The target is a bacterial lipoyl synthase, the enzyme that inserts sulfur to make the lipoyl cofactor. Its site combines a hydrophobic strand (Val12 to Val14), the loop that follows (Pro15 to Asn20), a helix face (Ala23 to Glu30) and neighboring loops around Pro116 and Tyr157.

Target sequence: MRRDNPGTKLEVLVPDFEGNWEALQLVLDERPDVLNHNTETVPRLYRRVRNRADYARSLELLRRAGEYRDRCHPAMFTKSGIMLGLGESLEEVRQALRDVREQGTDILTVGQYMRPTMKHLPVERYWSPEEFEGLRQEALSLGYRFVEAGPLVRSPYHAGRHRAGAEGACGHHS

The binder is a nanobody, numbered sequentially along its chain rather than by an antibody scheme.

Starting design: QVQLQESGGGLVQAGGSLRLSCAASGSTSNIDYMGWYRQAPGKQREFVAISEGDINAYAGSVKGRFTISRDNAKNTVYLQMNSLEPEDTAVYYCNVDVNNRDYWGQGTQVTVSA

The predicted pose of the binder on its target:
């Protein structure tokens, strides 16, 4: 754990908890360095790609994590990710980047969907490195603090050891 | 590519205990989180517990009564359920994230009689 190794970055990936925000709060109370929740895809494709998920719920999770960060843990980053190649248009991706940024999300990853098995959705297209770079630059212009975009992007962001001096205490939260 | 095998459900009297387990097999090299959800008849599925690294989190309704744990060598997650109440009656589902994909078990029935 961080106390035994204070230079180790703690990133936690969470589901949407089916809207149980008390569960989100319990994870946030552990004071992760990065709270990660993947948006995965654009709203139009949500029913096909993530049939038990809800785009608005994922945005709300990110908003709540950002509000906690701003009030209680300013050194924490919030993070989300999107996969390309499932049939989305460029403009749909751009809108999702704006939507996710509007929740205060700090870190964005954009990667290429790779089909895990023949039972999963097919790859509709492979986006080019130039297209990923364009999206990376656009995301930076929207205010994301760190962006990784490319076909093999899967790595968590690591902020290093300087975070040891960033502390905050959350007041009463009802 | 990932198979989940749940076990440990059954019928128990109120106040009793059960231990659920869920073993993940197949392509399990990068398990991020393992957790439990439940669905009672006529209700939406709800979160119960999650384990990721050293962090465990619980729904408020089970906190203090349920304990999640993992055996990473066996890719198995457990849910120890103590002080069971009739309101805990549900189908319990294992949920595992591997390589940023969610996998779900078929569910195991837990029935708590008054």
């Amino acid at each position: 754990m961080r106390r035994d190794n204070p230079g180790t970055k703690l990133e936690v990936l969470v589901p949407d908890f089916e809207g149980n925000w008390e569960a989100l709060q319990l994870v946030l109370d552990e004071r992760p360095d990065v709270l990660n929740h993947n948006t995965e895809t654009v709203p139009r494709l949500y029913r096909r790609v993530r049939n038990r998920a809800d785009y608005a719920r994922s945005l709300e999770l990110l908003r709540r994590a950002g509000e906690y960060r701003d009030r209680c843990h300013p050194a924490m980053f919030t993070k989300s990710g999107i996969m390309l190649g499932l049939g989305e248009s460029l403009e749909e991706v751009r809108q999702a980047l704006r939507d996710v940024r509007e929740q205060g999300t700090d870190i964005l990853t954009v990667g290429q969907y790779m089909r895990p098995t023949m039972k999963h959705l097919p790859v509709e297209r492979y986006w080019s490195p130039e297209e990923f770079e364009g999206l990376r630059q656009e995301a930076l212009s929207l205010g994301y603090r760190f962006v990784e975009a490319g076909p093999l992007v899967r790595s968590p962001y690591h902020a290093g050891r300087h975070r040891a001096g960033a502390e905050g205490a959350c007041g009463h939260h009802s | 590519q990932v198979q989940l095998q749940e076990s440990g459900g059954g019928l128990v009297q109120a106040g009793g205990s059960l231990r659920l387990s869920c073993a993940a097999s197949g392509s399990t090299s990068n398990i991020d989180y393992m957790g439990w959800y439940r669905q009672a008849p006529g209700k939406q599925r709800e979160f119960v517990a999650i384990s990721e690294g050293d962090i465990n989190a619980y729904a408020g309704s089970v906190k203090g009564r349920f304990t999640i744990s993992r055996d990473n060598a066996k890719n198995t997650v457990y849910l120890q359920m103590n002080s069971l109440e009739p309101e805990d009656t549900a189908v319990y589902y294992c949920n595992v994230d591997v390589n940023n994909r969610d996998y779900w078990g078929q569910g195991t029935q837990v029935t708590v009689s008054a």

All structures and binding outcomes here are computed predictions, not measurements. Each trial modifies the working design, the best so far.

## Trial 1: Ile55Leu

With Ile55Leu in CDR2, the binder is predicted to bind more loosely than the working design. Ile55 rests against the target's Glu30, while the variant cannot be placed with confidence. Leucine is just as hydrophobic, so branching may matter here. Ile55 stays.

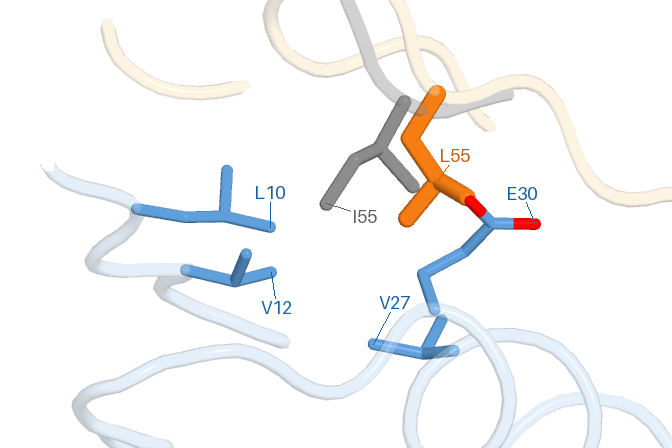
Ile55Leu near target Val27 and Glu30, with the old side chain gray, the new one orange and target residues blue. In every panel, a dashed line is a polar contact in that particular model; only those that persist from model to model count as bonds in the text.

## Trial 2: Ile55Arg

In predicted binding, Ile55Arg is a large step backward. Arginine could in principle pair with target Glu30, but no reliable pose emerges. Both swaps suggest that isoleucine's compact shape suits this spot.

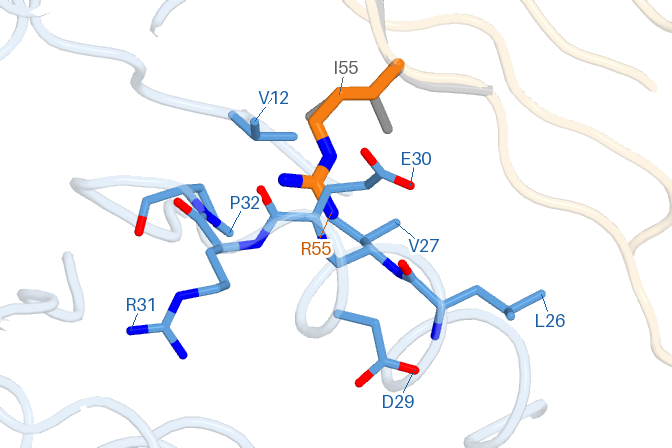
Ile55Arg, overlaid on the earlier pose, near target Val27, Asp29 and Glu30.

## Trial 3: Asn100Ile

Predicted affinity falls after Asn100Ile in CDR3. Asn100 hydrogen-bonds to target Asn38, which an isoleucine side chain cannot do. That loss is a plausible cause, though the variant's placement is uncertain. Asn100 stays.

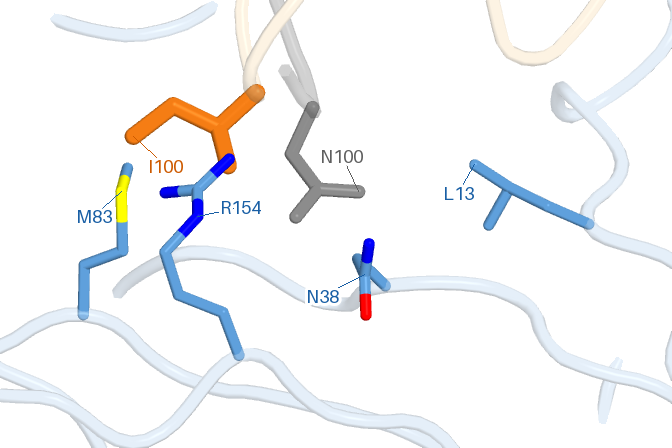
Asn100Ile, overlaid on the earlier pose, near target Asn38, Met83 and Arg154.

## Trial 4: Ile50Tyr and Asp54Glu

The modeled affinity of the Ile50Tyr, Asp54Glu variant declines sharply. In CDR2, Ile50 sits against target Pro15 and Phe17, while Asp54 has no steady partner. Tyrosine may crowd that patch, but without a dependable pose or separate swaps the cause is open. Neither is kept.

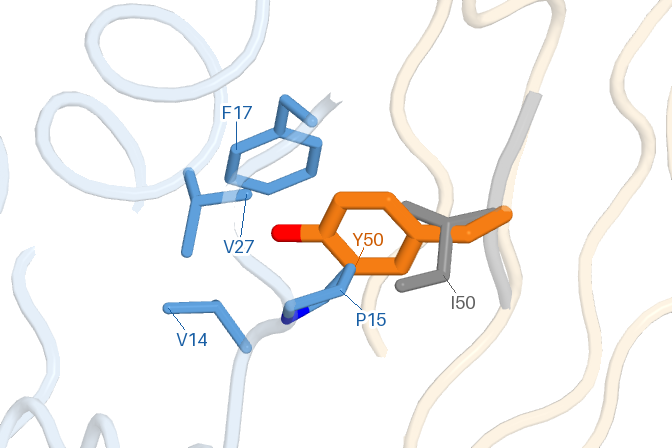
Ile50Tyr, overlaid on the earlier pose, near target Pro15 and Phe17.

## Trial 5: Tyr33Trp

With Tyr33Trp in CDR1, binding is predicted to be much looser. Tyr33 lies across target Leu13, Val14 and Pro15. The variant finds no convincing position, perhaps because the larger ring system does not fit there.

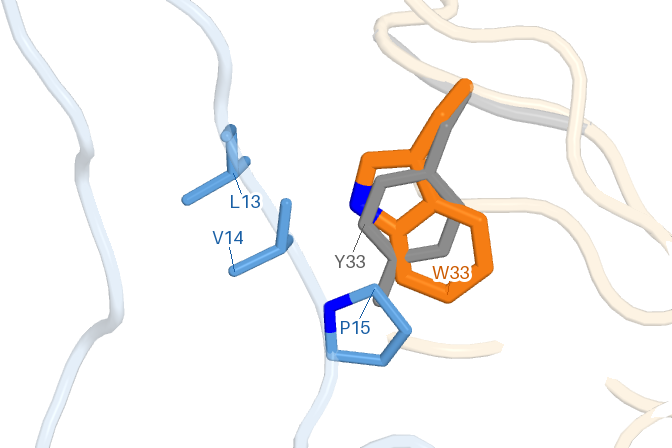
Tyr33Trp, overlaid on the earlier pose, beside target Leu13, Val14 and Pro15.

## Trial 6: Glu52Tyr

Glu52Tyr in CDR2 is a major setback for predicted binding. Glu52 touches target Val12 and Leu13 and hydrogen-bonds to the Leu13 backbone. Tyrosine leaves the pose unresolved, and its rigid ring may be too bulky beside the strand. Glu52 stays.

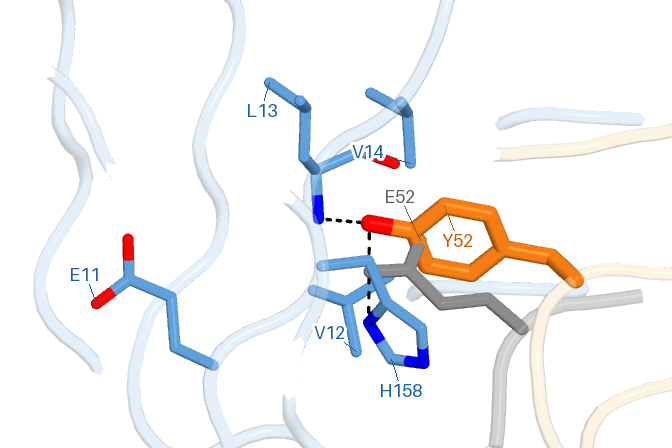
Glu52Tyr beside target Val12, Leu13 and Val14.

## Trial 7: Asp102Ser

Computed affinity is greatly reduced after Asp102Ser in CDR3. Asp102 only grazes target Arg50, and the variant has no trustworthy pose. So faint a contact does not explain the drop, though charge attraction or loop shape might. The swap is discarded.

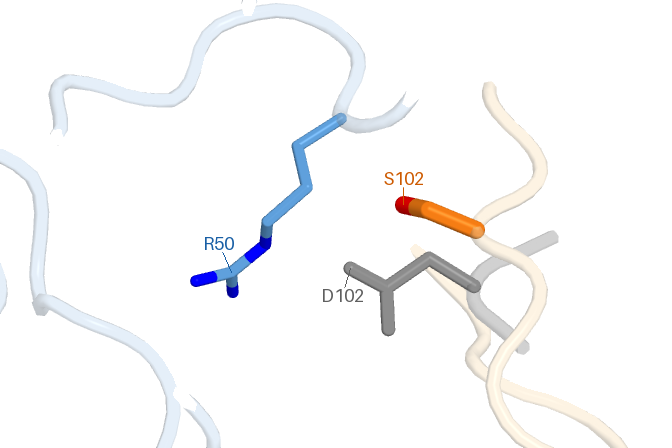
Asp102Ser near target Arg50.

## Trial 8: Tyr33Thr

The Tyr33Thr variant's modeled affinity falls far below the working design's, and its placement is unclear. Threonine is probably too short to cover target Leu13 through Pro15 as tyrosine does. Together with the tryptophan result, this suggests a narrow size preference.

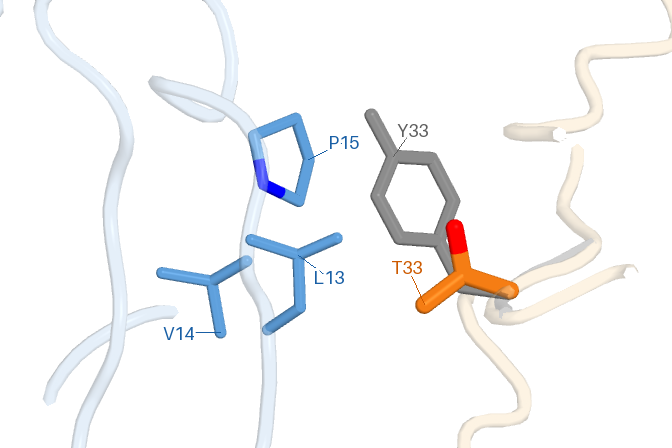
Tyr33Thr, overlaid on the earlier pose, beside target Leu13, Val14 and Pro15.

## Trial 9: Asp54Ile

With Asp54Ile, the binder is expected to hold the target more loosely. Asp54 makes no consistent contact and the variant cannot be placed reliably, so contacts offer no explanation. Aspartate often suits tight turns and may support CDR2's shape. It stays.

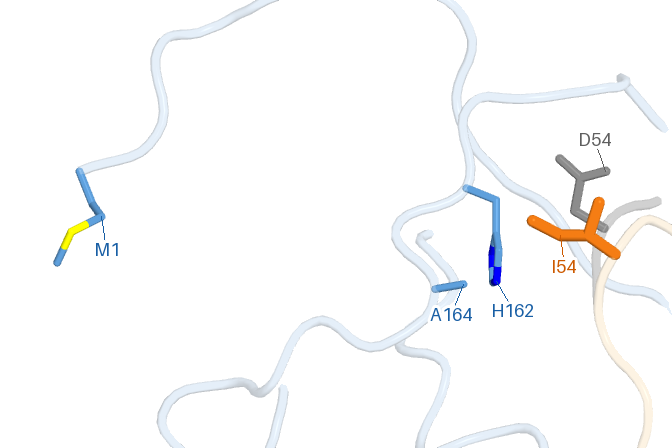
Asp54Ile near target Met1, His162 and Ala164.

## Trial 10: Asp32Phe and Arg101Phe

In predicted binding, Asp32Phe with Arg101Phe is an improvement. In CDR1, Phe32 keeps the aspartate's contact with target Leu13 and adds Tyr157. In CDR3, Phe101 keeps the arginine's contact with Pro116 and adds Tyr113. Both replace a charge with a ring beside a target tyrosine, which could improve packing, but neither can be credited alone. Both enter the working design.

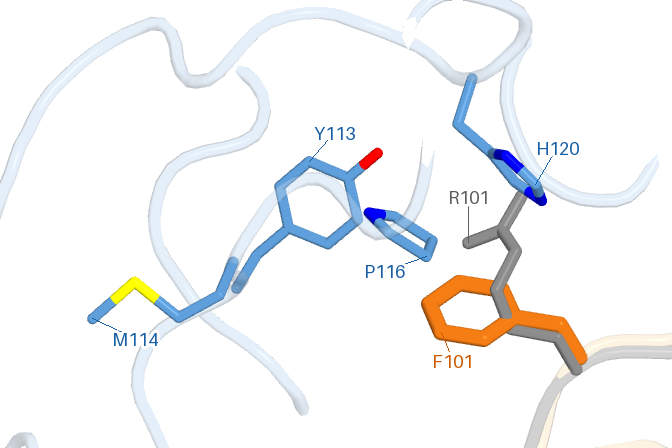
Arg101Phe near target Tyr113, Pro116 and His120.

## Trial 11: Tyr33Trp and Gly53Asp

Predicted affinity drops steeply after Tyr33Trp with Gly53Asp, and no firm pose remains. Tryptophan again replaces the tyrosine covering target Leu13 through Pro15, a swap that was costly alone. Gly53 in CDR2 has no stable contact, and its role cannot be separated. Neither swap is kept.

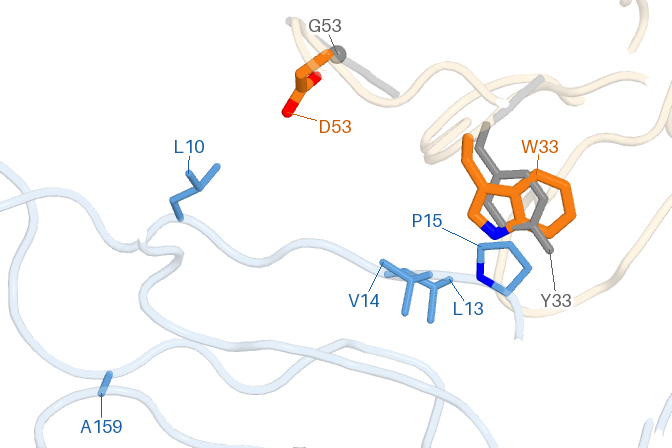
Tyr33Trp and Gly53Asp with target Leu10, Leu13, Val14, Pro15 and Ala159.

## Trial 12: Phe32Asn

The Phe32Asn variant's modeled affinity improves on the working design. Asn32 still touches target Leu13 but loses phenylalanine's contact with Tyr157 in this model, so contacts do not account for the gain. Evidently a ring is unnecessary here, and a small neutral polar group may fit better. Asn32 is carried forward.

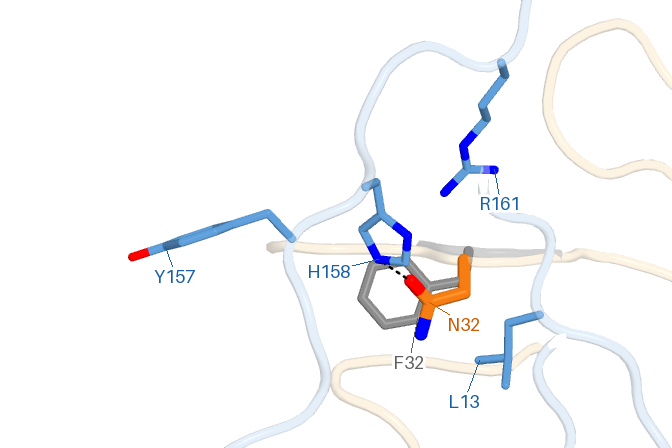
Phe32Asn near target Leu13, Tyr157 and Arg161.

## Trial 13: Tyr33Met and Phe101Ile

With Tyr33Met and Phe101Ile, binding is predicted to be far weaker. Here Tyr33 meets target Leu13 and Pro15, and Phe101 meets Tyr113, Pro116 and His120. The variant has no settled pose. Both swaps remove a flat ring from beside a proline, and either could be responsible. Both rings stay.

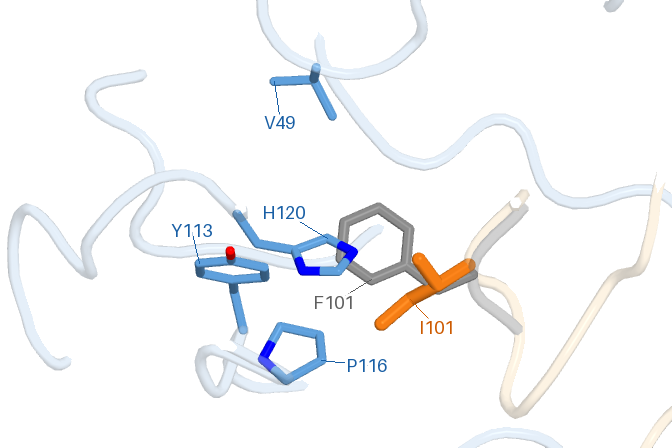
Phe101Ile, overlaid on the earlier pose, near target Tyr113, Pro116 and His120.

## Trial 14: Glu52Leu

Glu52Leu is a step forward in predicted binding. Leucine gives up the contact and backbone hydrogen bond with target Leu13, keeps Val12, and reaches Val14 and Val27. The binder's Ile50 also loses touch with Phe17. Fitting a nonpolar side chain among valines, in place of a charge, probably outweighs those losses. Leu52 joins the working design.

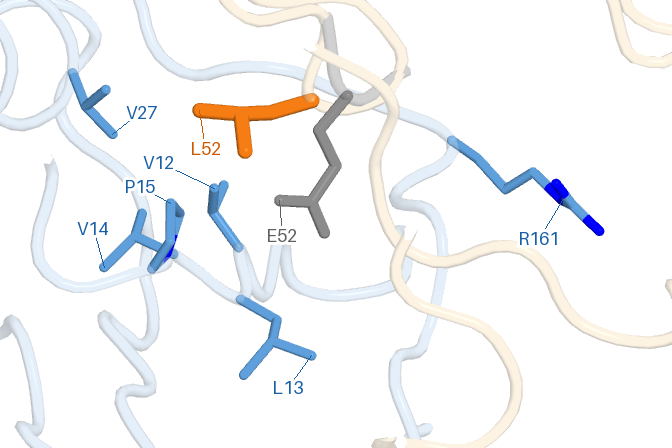
Glu52Leu among target Val12, Leu13, Val14 and Val27.

## Trial 15: Asp54Gly and Ala57Gly

Computed affinity is much lower after Asp54Gly with Ala57Gly in CDR2. Position 54 loses a faint contact with target Gly160. Ala57 rests on Ala23 and Leu26, whereas glycine only brushes Leu26. Elsewhere, the binder's Asn32 gains a hydrogen bond to the Leu13 backbone and Ile50 regains Phe17. Lost helix packing or a floppier loop may outweigh these gains. Both swaps are dropped.

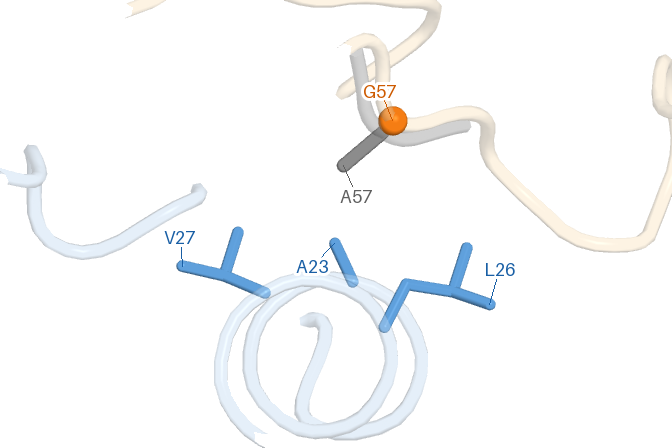
Ala57Gly beside target Ala23, Leu26 and Val27.

## Trial 16: Leu52Asp

The Leu52Asp variant's modeled affinity declines heavily, and its pose is in doubt. Aspartate would bring a charge to where leucine meets target Val12, Val14 and Val27. Glutamate was tolerated, perhaps because its longer chain can both pack and reach the strand's backbone. Leu52 stays.

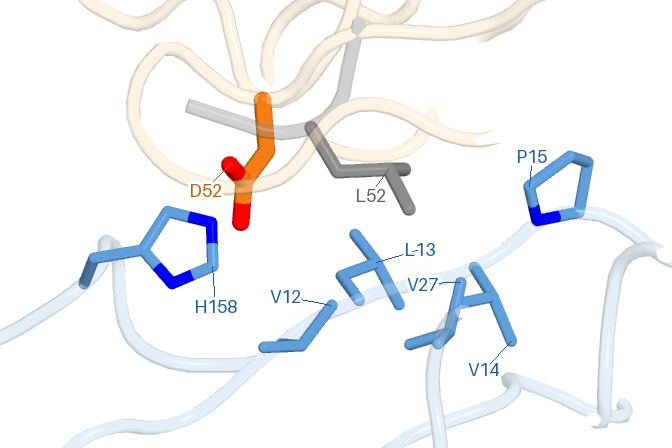
Leu52Asp near target Val12, Val14 and Val27.

## Trial 17: Tyr33Phe

With Tyr33Phe, the binder is predicted to bind about as well as the working design. Phenylalanine covers the same target residues, Leu13, Val14 and Pro15, suggesting that the ring matters and the hydroxyl adds little. Tyr33 is retained.

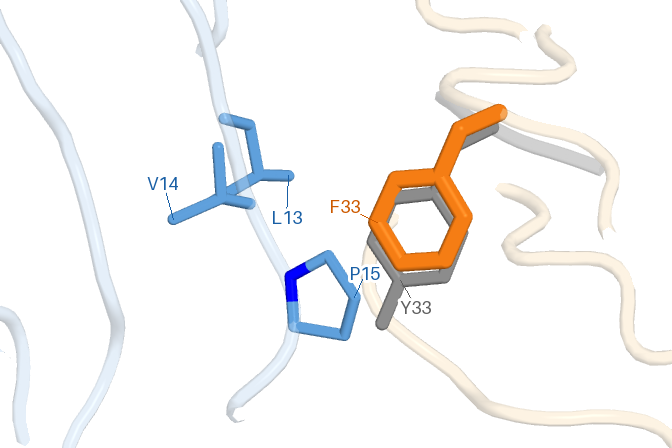
Tyr33Phe beside target Leu13, Val14 and Pro15.

## What the target wants

The best design is the one from trial 14, which differs from the start by Asp32Asn, Glu52Leu and Arg101Phe. Its predicted binding is far better, and its interface is modeled with confidence.

Final design: QVQLQESGGGLVQAGGSLRLSCAASGSTSNINYMGWYRQAPGKQREFVAISLGDINAYAGSVKGRFTISRDNAKNTVYLQMNSLEPEDTAVYYCNVDVNNFDYWGQGTQVTVSA

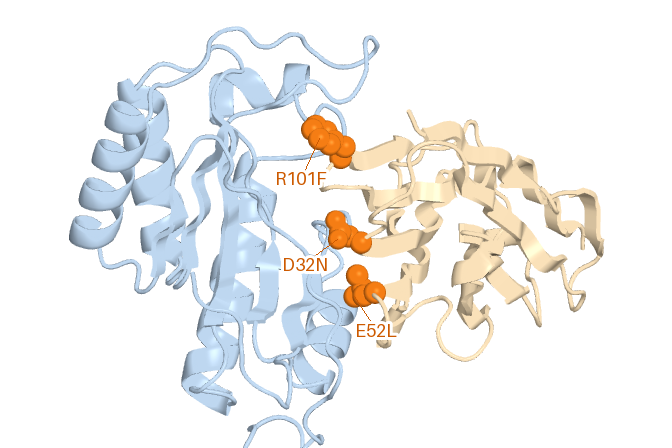
The final complex, with the target pale blue, the binder pale orange and side chains changed from the start as orange spheres.

The predictions favor close nonpolar packing on the target's strand and helix. On the binder, that means tyrosine or phenylalanine at 33 over Leu13 through Pro15, leucine at 52 among the valines, and isoleucine at 55 against Val27 and Glu30. Ile50 on Pro15 and Ala57 on Ala23 and Leu26 appear worth keeping, as does Phe101 against Tyr113, Pro116 and His120, though each was changed only alongside another swap.

Neutral polar asparagine is favored at 32 and 100. In the final model, Asn32 touches target Leu13 and Tyr157, and Asn100 hydrogen-bonds to the Ser155 backbone. The framework contributes untested contacts, including Arg45's salt bridge to target Glu18 and Phe47's packing on Phe17, Asn20 and Ala23.

The predictions disfavor tryptophan or threonine at 33, tyrosine or aspartate at 52, leucine or arginine at 55, and isoleucine at 100. They also favor leaving the binder's Asp54 and Asp102 in place, however little these touch the target.